Designing a minibinder for a halobacterial protein

Our target is an HTH iclR-type domain-containing protein from Halobacteria, or possibly one domain of it: MAIDIDQFDERSPEELAELSNPEQVLKFLYKNRDRAWKAREIANRTGINENSIHSVLSRLEERELVRHKGPYWAITDETSRLRQAYDTHRVTQLFDGLYGEEDRDEWIQASEQANE

Our starting binder has 64 residues: SARERRRRALRRRLRELRREFRDLAQRYNEDKRTGGASEATLNAMFLILLDMAFEMEDIREELA

Predicted starting complex, target first:
């Protein structure tokens, strides 16, 4: 999903590599996959606005990445669904973007790679 | 100070995770493309990659 040009201008490369709201929800539910959670609890734990959390959860449910029963939400128990949603190329690019060369080069090069 | 020692340890861990993630991701991508691994193996590799990515994100948040 594209970002607002104001976010692009205001954010550093490291900030632009941060997880999106759906990815933050998936991270939380995956790390706590032994439980099911109410939407308000997920919003509180992730810091996502309560007005946004239901939209995020509904989009994830549409993609079959989360399960919904009554007030409770949980991560899918099908690893293949998660893997298919994060196809190999996108997973690699997403995680490389979060911890990209620019951040590493900036402080590593100041101390180590300057010897080239 | 204890804070500076912890931050240096986290930076070292982050560098280690980045290297390990890249190595496994390259193998995962290659095995997926060539059919060199079973679906169960690909699922296992994917979960390891995901765990590493989340640990790296946690470290970056703490260092921010």
């Amino acid at each position: 999903m594209a970002i607002d040009i104001d976010q692009f201008d205001e954010r550093s490369p490291e900030e632009l590599a941060e997880l999106s709201n759906p990815e933050q929800v998936l991270k939380f539910l995956y790390k706590n996959r032994d439980r099911a959670w109410k939407a308000r609890e997920i919003a509180n734990r992730t810091g996502i606005n309560e007005n946004s959390i239901h939209s995020v959860l509904s989009r994830l449910e549409e993609r079959e990445l989360v399960r919904h029963k009554g007030p409770y939400w949980a991560i899918t128990d099908e690893t293949s669904r998660l893997r298919q949603a994060y196809d190999t190329h996108r997973v690699t690019q997403l995680f490389d973007g979060l911890y990209g060369e620019e951040d590493r080069d900036e402080w590593i090069q100041a101390s180590e790679q300057a010897n080239e | 100070s204890a804070r500076e020692r912890r931050r240096r340890a986290l930076r070292r861990r982050l560098r280690e995770l980045r290297r390990e993630f890249r190595d496994l991701a390259q193998r995962y991508n290659e095995d997926k493309r060539t059919g060199g691994a079973s679906e169960a193996t690909l699922n296992a590799m994917f979960l390891i990659l995901l765990d590493m990515a989340f640990e790296m994100e946690d470290i970056r948040e703490e260092l921010a």

The binder meets the site with its second helix. Binder F46, L47, L50 and F54 cover a patch around target Y30, L82 and Y86. On one side, binder E39, L42 and N43 gather around target R83; on the other, binder D58 pairs with target K27 and K31. Every structure and outcome here is computed, and none is measured in an assay. Each step makes replacements in the running best, initially this starting design.

We begin with L to Y at position 42 and N to H at position 43. This binder is predicted to engage the target less tightly than the running best. The leucine rested against target R83, while the asparagine hydrogen-bonded to it and touched T79. The bulkier rings may crowd that spot, but the variant cannot be placed reliably.

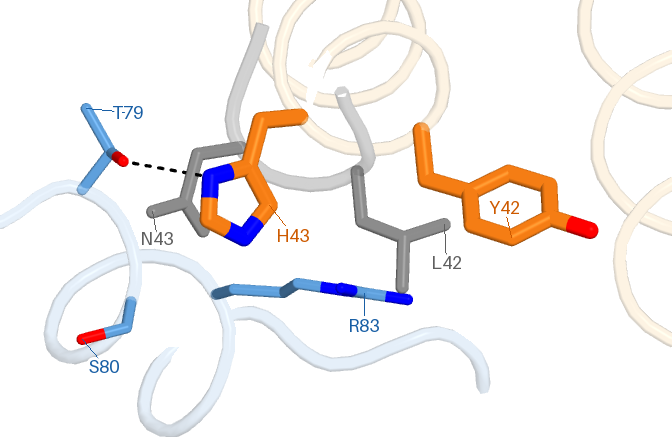
L to Y at position 42 and N to H at position 43 near target T79, S80 and R83, with old side chains gray, new ones orange and target residues blue. Throughout, dashed lines are the polar contacts of just the one model drawn; a bond that most other predictions lack is treated as absent in the text.

Next comes D to E at position 51, and predicted binding roughly holds. Both acids hydrogen-bond to target Y30. The longer glutamate also leans on the ring as the binder shifts, but brings no clear gain, so aspartate stays.

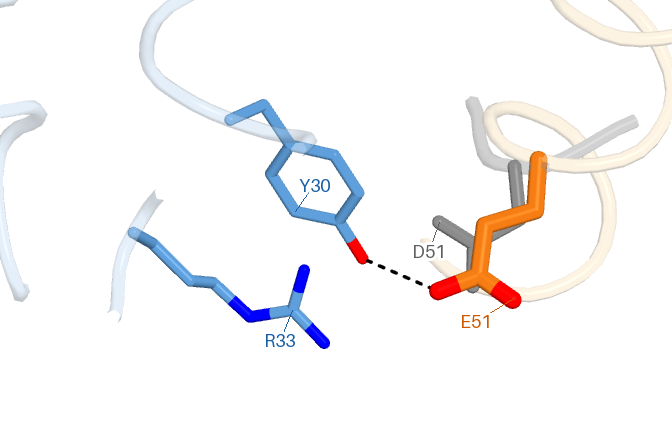
D to E at position 51, near target Y30 and R33.

With N to E at position 43 and D to S at position 58, the modelled interaction is greatly weakened. No dependable binding arrangement emerges. Serine cannot form the aspartate's salt bridges to target K27 and K31, but disturbing the asparagine's hydrogen bond to target R83 could matter too.

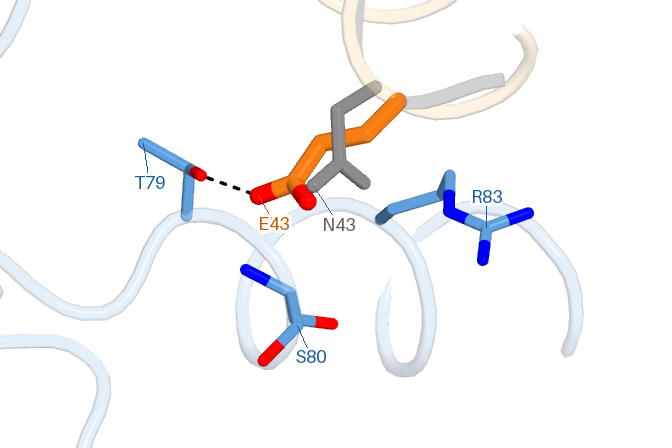
N to E at position 43, near target T79, S80 and R83.

Now take A to L at position 53 and E to Q at position 61. The variant is expected to bind about as strongly as the running best. Leucine reaches target L94, where alanine had no steady partner, and glutamine gives up a faint contact with target K27. Despite further contacts elsewhere with target V91 and F95, nothing is carried forward.

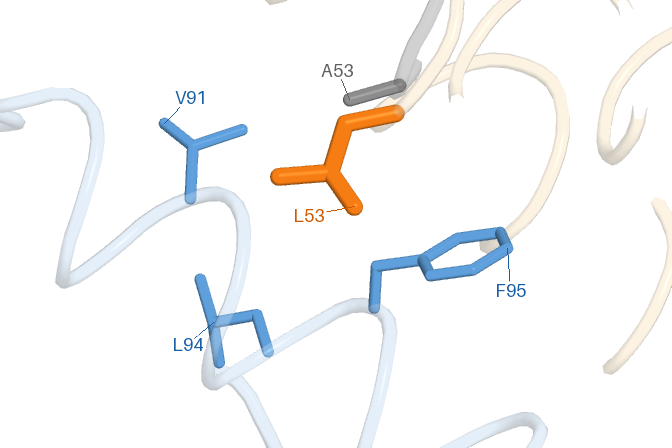
A to L at position 53, near target V91, L94 and F95.

Compare F to Y at position 54 with the running best: stronger, by prediction. The ring still lies against target K27 and Y30, and in a shifted pose it hydrogen-bonds to target Y86. The added hydroxyl probably helps by supplying a polar link without sacrificing packing. We keep it.

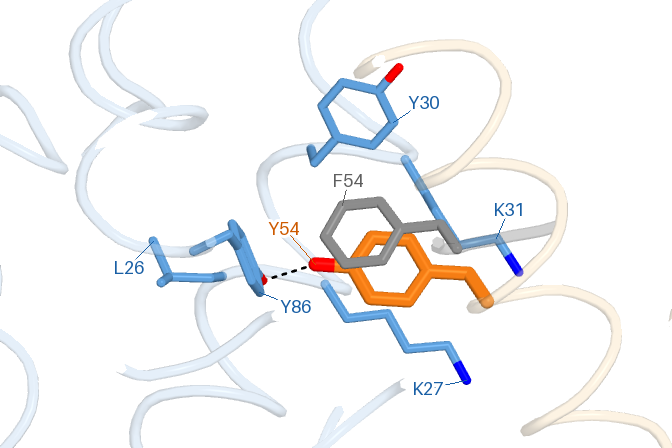
F to Y at position 54, near target K27, Y30 and Y86.

With L to W at position 42 and D to N at position 58, the computed interaction suffers badly. Tryptophan puts extra bulk where leucine met target R83, and asparagine removes the charge that paired with target K27 and K31. Either could hurt, and the pose is too uncertain to tell us more.

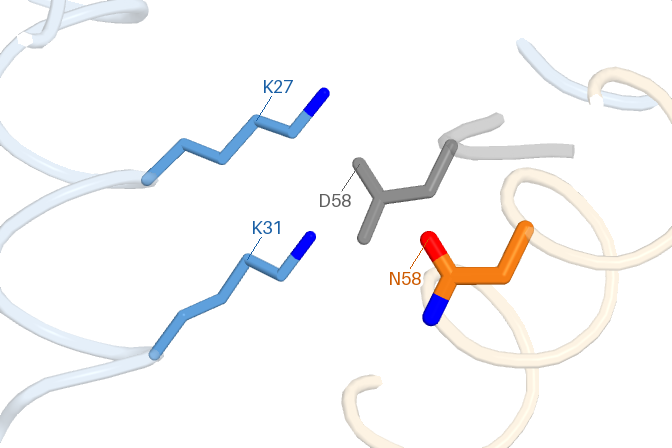
D to N at position 58, near target K27 and K31.

The binder bearing Y to R at position 54 is predicted to hold the target far less tightly. Tyrosine offered packing and a hydrogen bond to target Y86. The arginine variant has no trustworthy pose, though a positive charge beside target K27 and K31 is plausibly unwelcome.

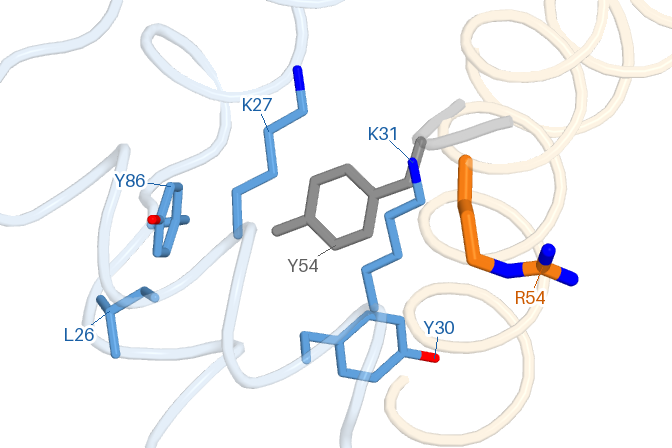
Y to R at position 54, near target K27, Y30, K31 and Y86.

Our next step is L to V at position 50, and modelled binding worsens sharply. Both side chains touch target Y30 and Y86, so the partners alone do not explain it. The binder does shift, perhaps to accommodate the shorter, beta-branched valine.

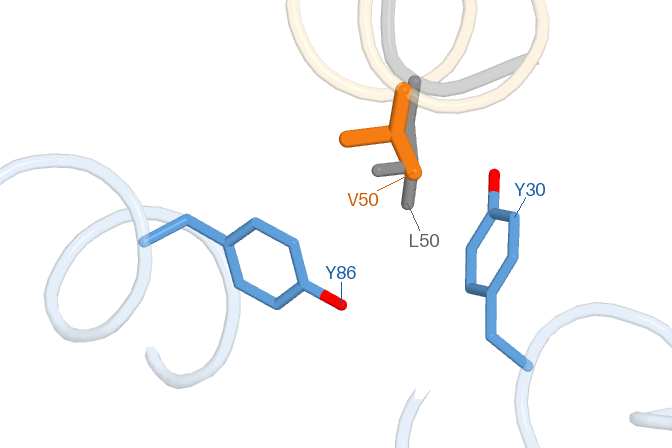
L to V at position 50, near target Y30 and Y86, with the old binder overlaid on the new pose.

With E to Y at position 57 and R to A at position 60, the predicted interaction is strengthened. Both old residues only grazed the target. With the binder repositioned, tyrosine hydrogen-bonds to the backbone of target A17 and L94 and lies against L19 and L98, while alanine meets target P13 and L16. Uncharged side chains seem to suit this nonpolar area, though we cannot divide the credit. Both are kept.

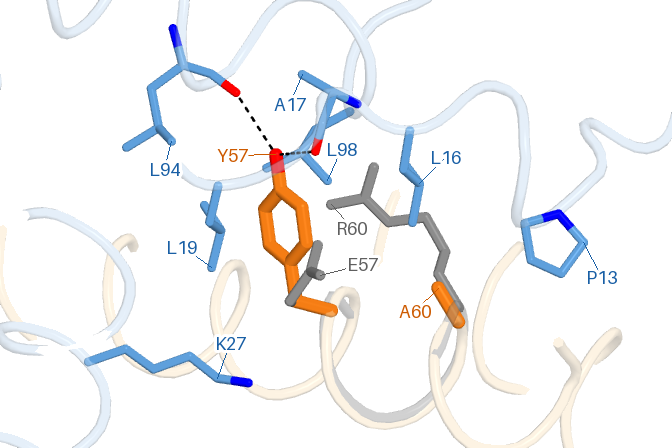
E to Y at position 57 and R to A at position 60, near target P13, L16, A17, L19, L94 and L98, with the old binder overlaid on the new pose.

Consider Y to I at position 54. This variant is expected to bind less strongly than the running best. Isoleucine retains contact with target K27, Y30 and K31 but cannot hydrogen-bond to Y86, again suggesting that the hydroxyl matters. Binder Y57 also loses its bond to target A17.

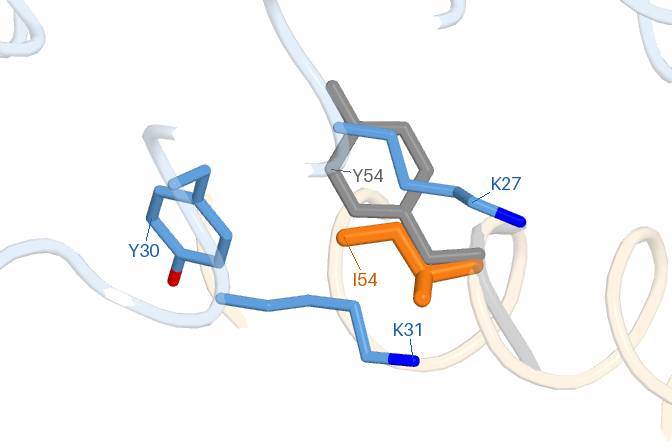
Y to I at position 54, near target K27, Y30 and K31, with the old binder overlaid on the new pose.

Set R to I at position 15 and Y to W at position 28, both in the first helix, against the running best: weaker, as computed. Isoleucine drops a marginal contact with target E10. Tryptophan stays against target R83 and D87, but loses the tyrosine's hydrogen bond to D87 and its contact with W107. Binder K32 also loses its salt bridge to target D87, so lost polar links may contribute.

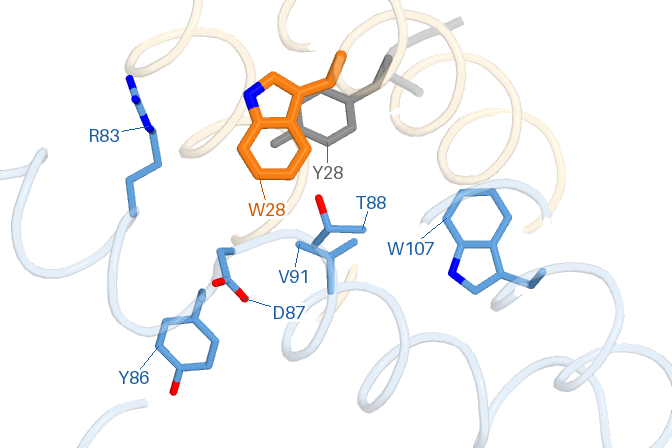
Y to W at position 28, near target R83, D87 and W107.

With M to K at position 52 and A to M at position 53, the modelled interaction benefits. Position 52 has no consistent partner before or after. At 53, alanine touched target F95, whereas the long, flexible methionine reaches Y86 and V91. The first helix trades some contacts for others, bringing binder R11 to target E102 and binder L14 to target F95 and Y99. Neither replacement is tested alone, and both go forward.

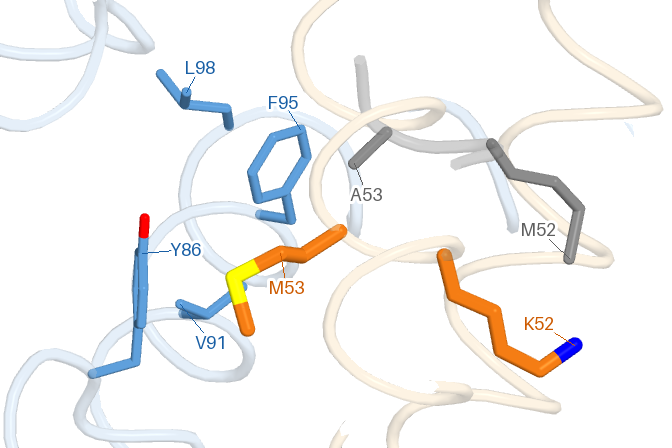
M to K at position 52 and A to M at position 53, with target Y86, V91 and F95.

The binder bearing N to D at position 43 and Y to E at position 57 is predicted to engage far less tightly. Aspartate turns a hydrogen bond to target R83 into a salt bridge, and glutamate pairs with target K27 and R90. Yet the tyrosine's broad packing on target A17, E18, L19, L94 and F95 disappears, as do contacts from binder R11 and L14. The new charge pairs apparently cannot compensate.

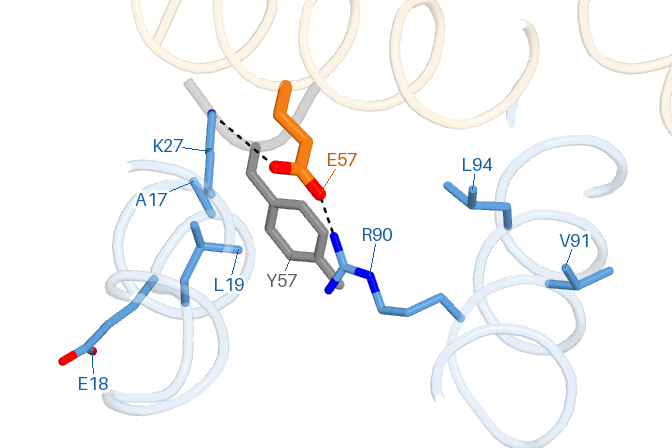
Y to E at position 57, near target L19, K27, R90 and L94.

Then we have Y to W at position 57 alone, and computed binding falls steeply. Tryptophan touches target F8 and L19, leaving the tyrosine's other partners, and first-helix salt bridges to target E102 and D103 break. The larger ring probably cannot fit the same space.

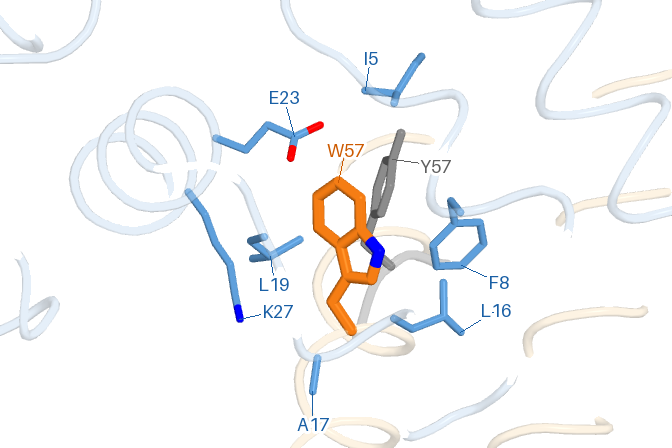
Y to W at position 57, near target F8, A17 and L19.

With L to Y at position 50 and Y to V at position 57, the predicted interaction is weakened. Position 50 still meets target Y30 and Y86, but the small valine reaches only target L19, and binder Y54 loses its hydrogen bond. Crowding at 50 or lost coverage at 57 could be responsible.

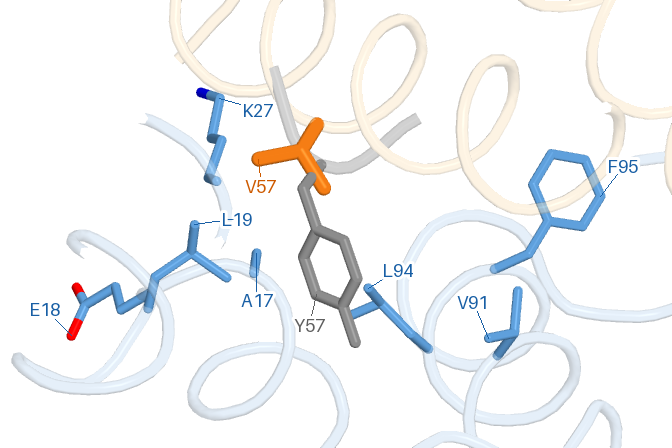
Y to V at position 57, near target A17, L19, L94 and F95.

Take M to F at position 53 with Y to F at position 54. The variant is expected to bind much less strongly than the running best. Position 53 leaves target Y86 and V91 for F95 and L98, while 54 loses target K31 and the hydrogen bond to Y86. Letting go of Y86 at both positions may explain the shifted pose and lost first-helix contacts.

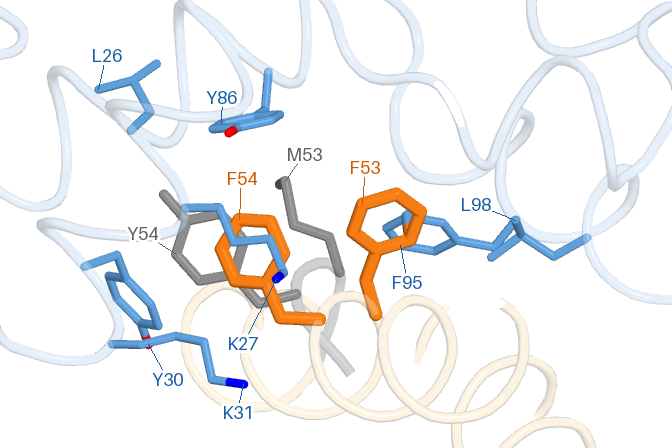
M to F at position 53 and Y to F at position 54, near target K27, Y30, Y86, F95 and L98.

Now D to E at position 58 versus the running best: much weaker, by prediction. The charge is unchanged, but the salt bridge moves from target K27 to K31, and the first helix loses links to target E102 and D103. One extra methylene seems enough to misalign the binder.

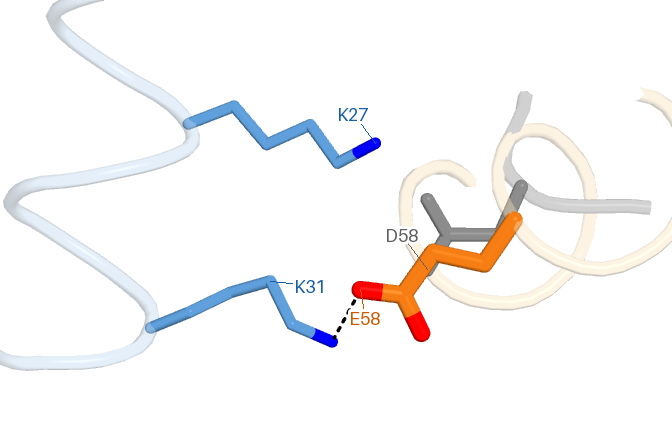
D to E at position 58, near target K27 and K31.

With N to E at position 43 and L to H at position 49, the modelled interaction suffers greatly. Glutamate hydrogen-bonds to target T79 instead of R83, and histidine settles against target T88, which leucine only brushed. Binder L42 and L47 lose contact with target R83 and T79 respectively, suggesting a disturbed local fit, though either replacement could cause it.

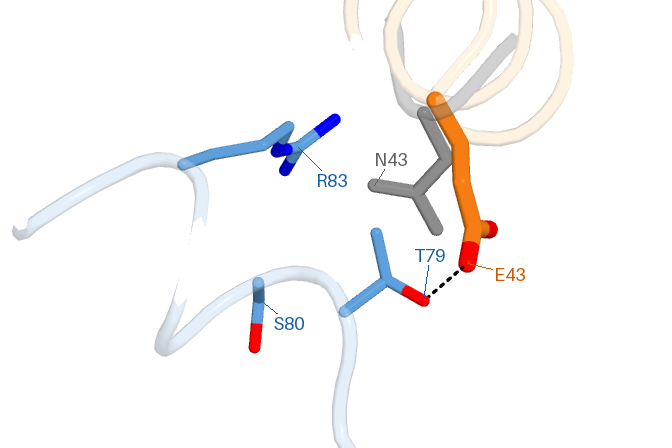
N to E at position 43, near target T79, S80 and R83.

The overall best therefore carries K52, M53, Y54, Y57 and A60, and is predicted to bind far better than the start, with a confidently modelled interface: SARERRRRALRRRLRELRREFRDLAQRYNEDKRTGGASEATLNAMFLILLDKMYEMYDIAEELA

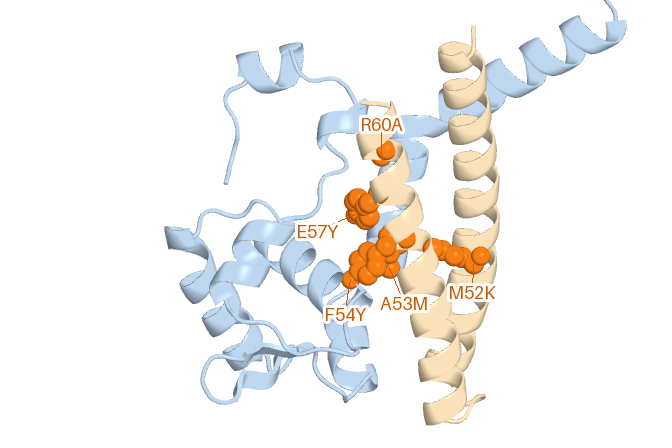
The whole final complex, with the target pale blue, the binder pale orange and side chains that differ from the start as orange spheres.

So what does this target want? The predictions favor a nonpolar core of binder F46, L47, L50 and M53 over target Y30, Y86 and V91. They favor tyrosine at 54, for packing and a hydrogen bond to target Y86, and tyrosine at 57, spanning the target's A17 to L19 loop and L94 and F95. Alanine at 60 and methionine at 53 are supported only as members of pairs. Around the core, binder D58 pairs with target K27, binder E39 and N43 hold target R83, and first-helix arginines meet target D96, E102, D103 and E106.

The predictions disfavor valine at 50, arginine or isoleucine at 54, tryptophan at 57 and glutamate at 58. Replacing 42 or 43, or neutralizing 58, also fares poorly, though always alongside another change. At these positions, the favored side chain seems to need a particular length and shape as well as suitable chemistry.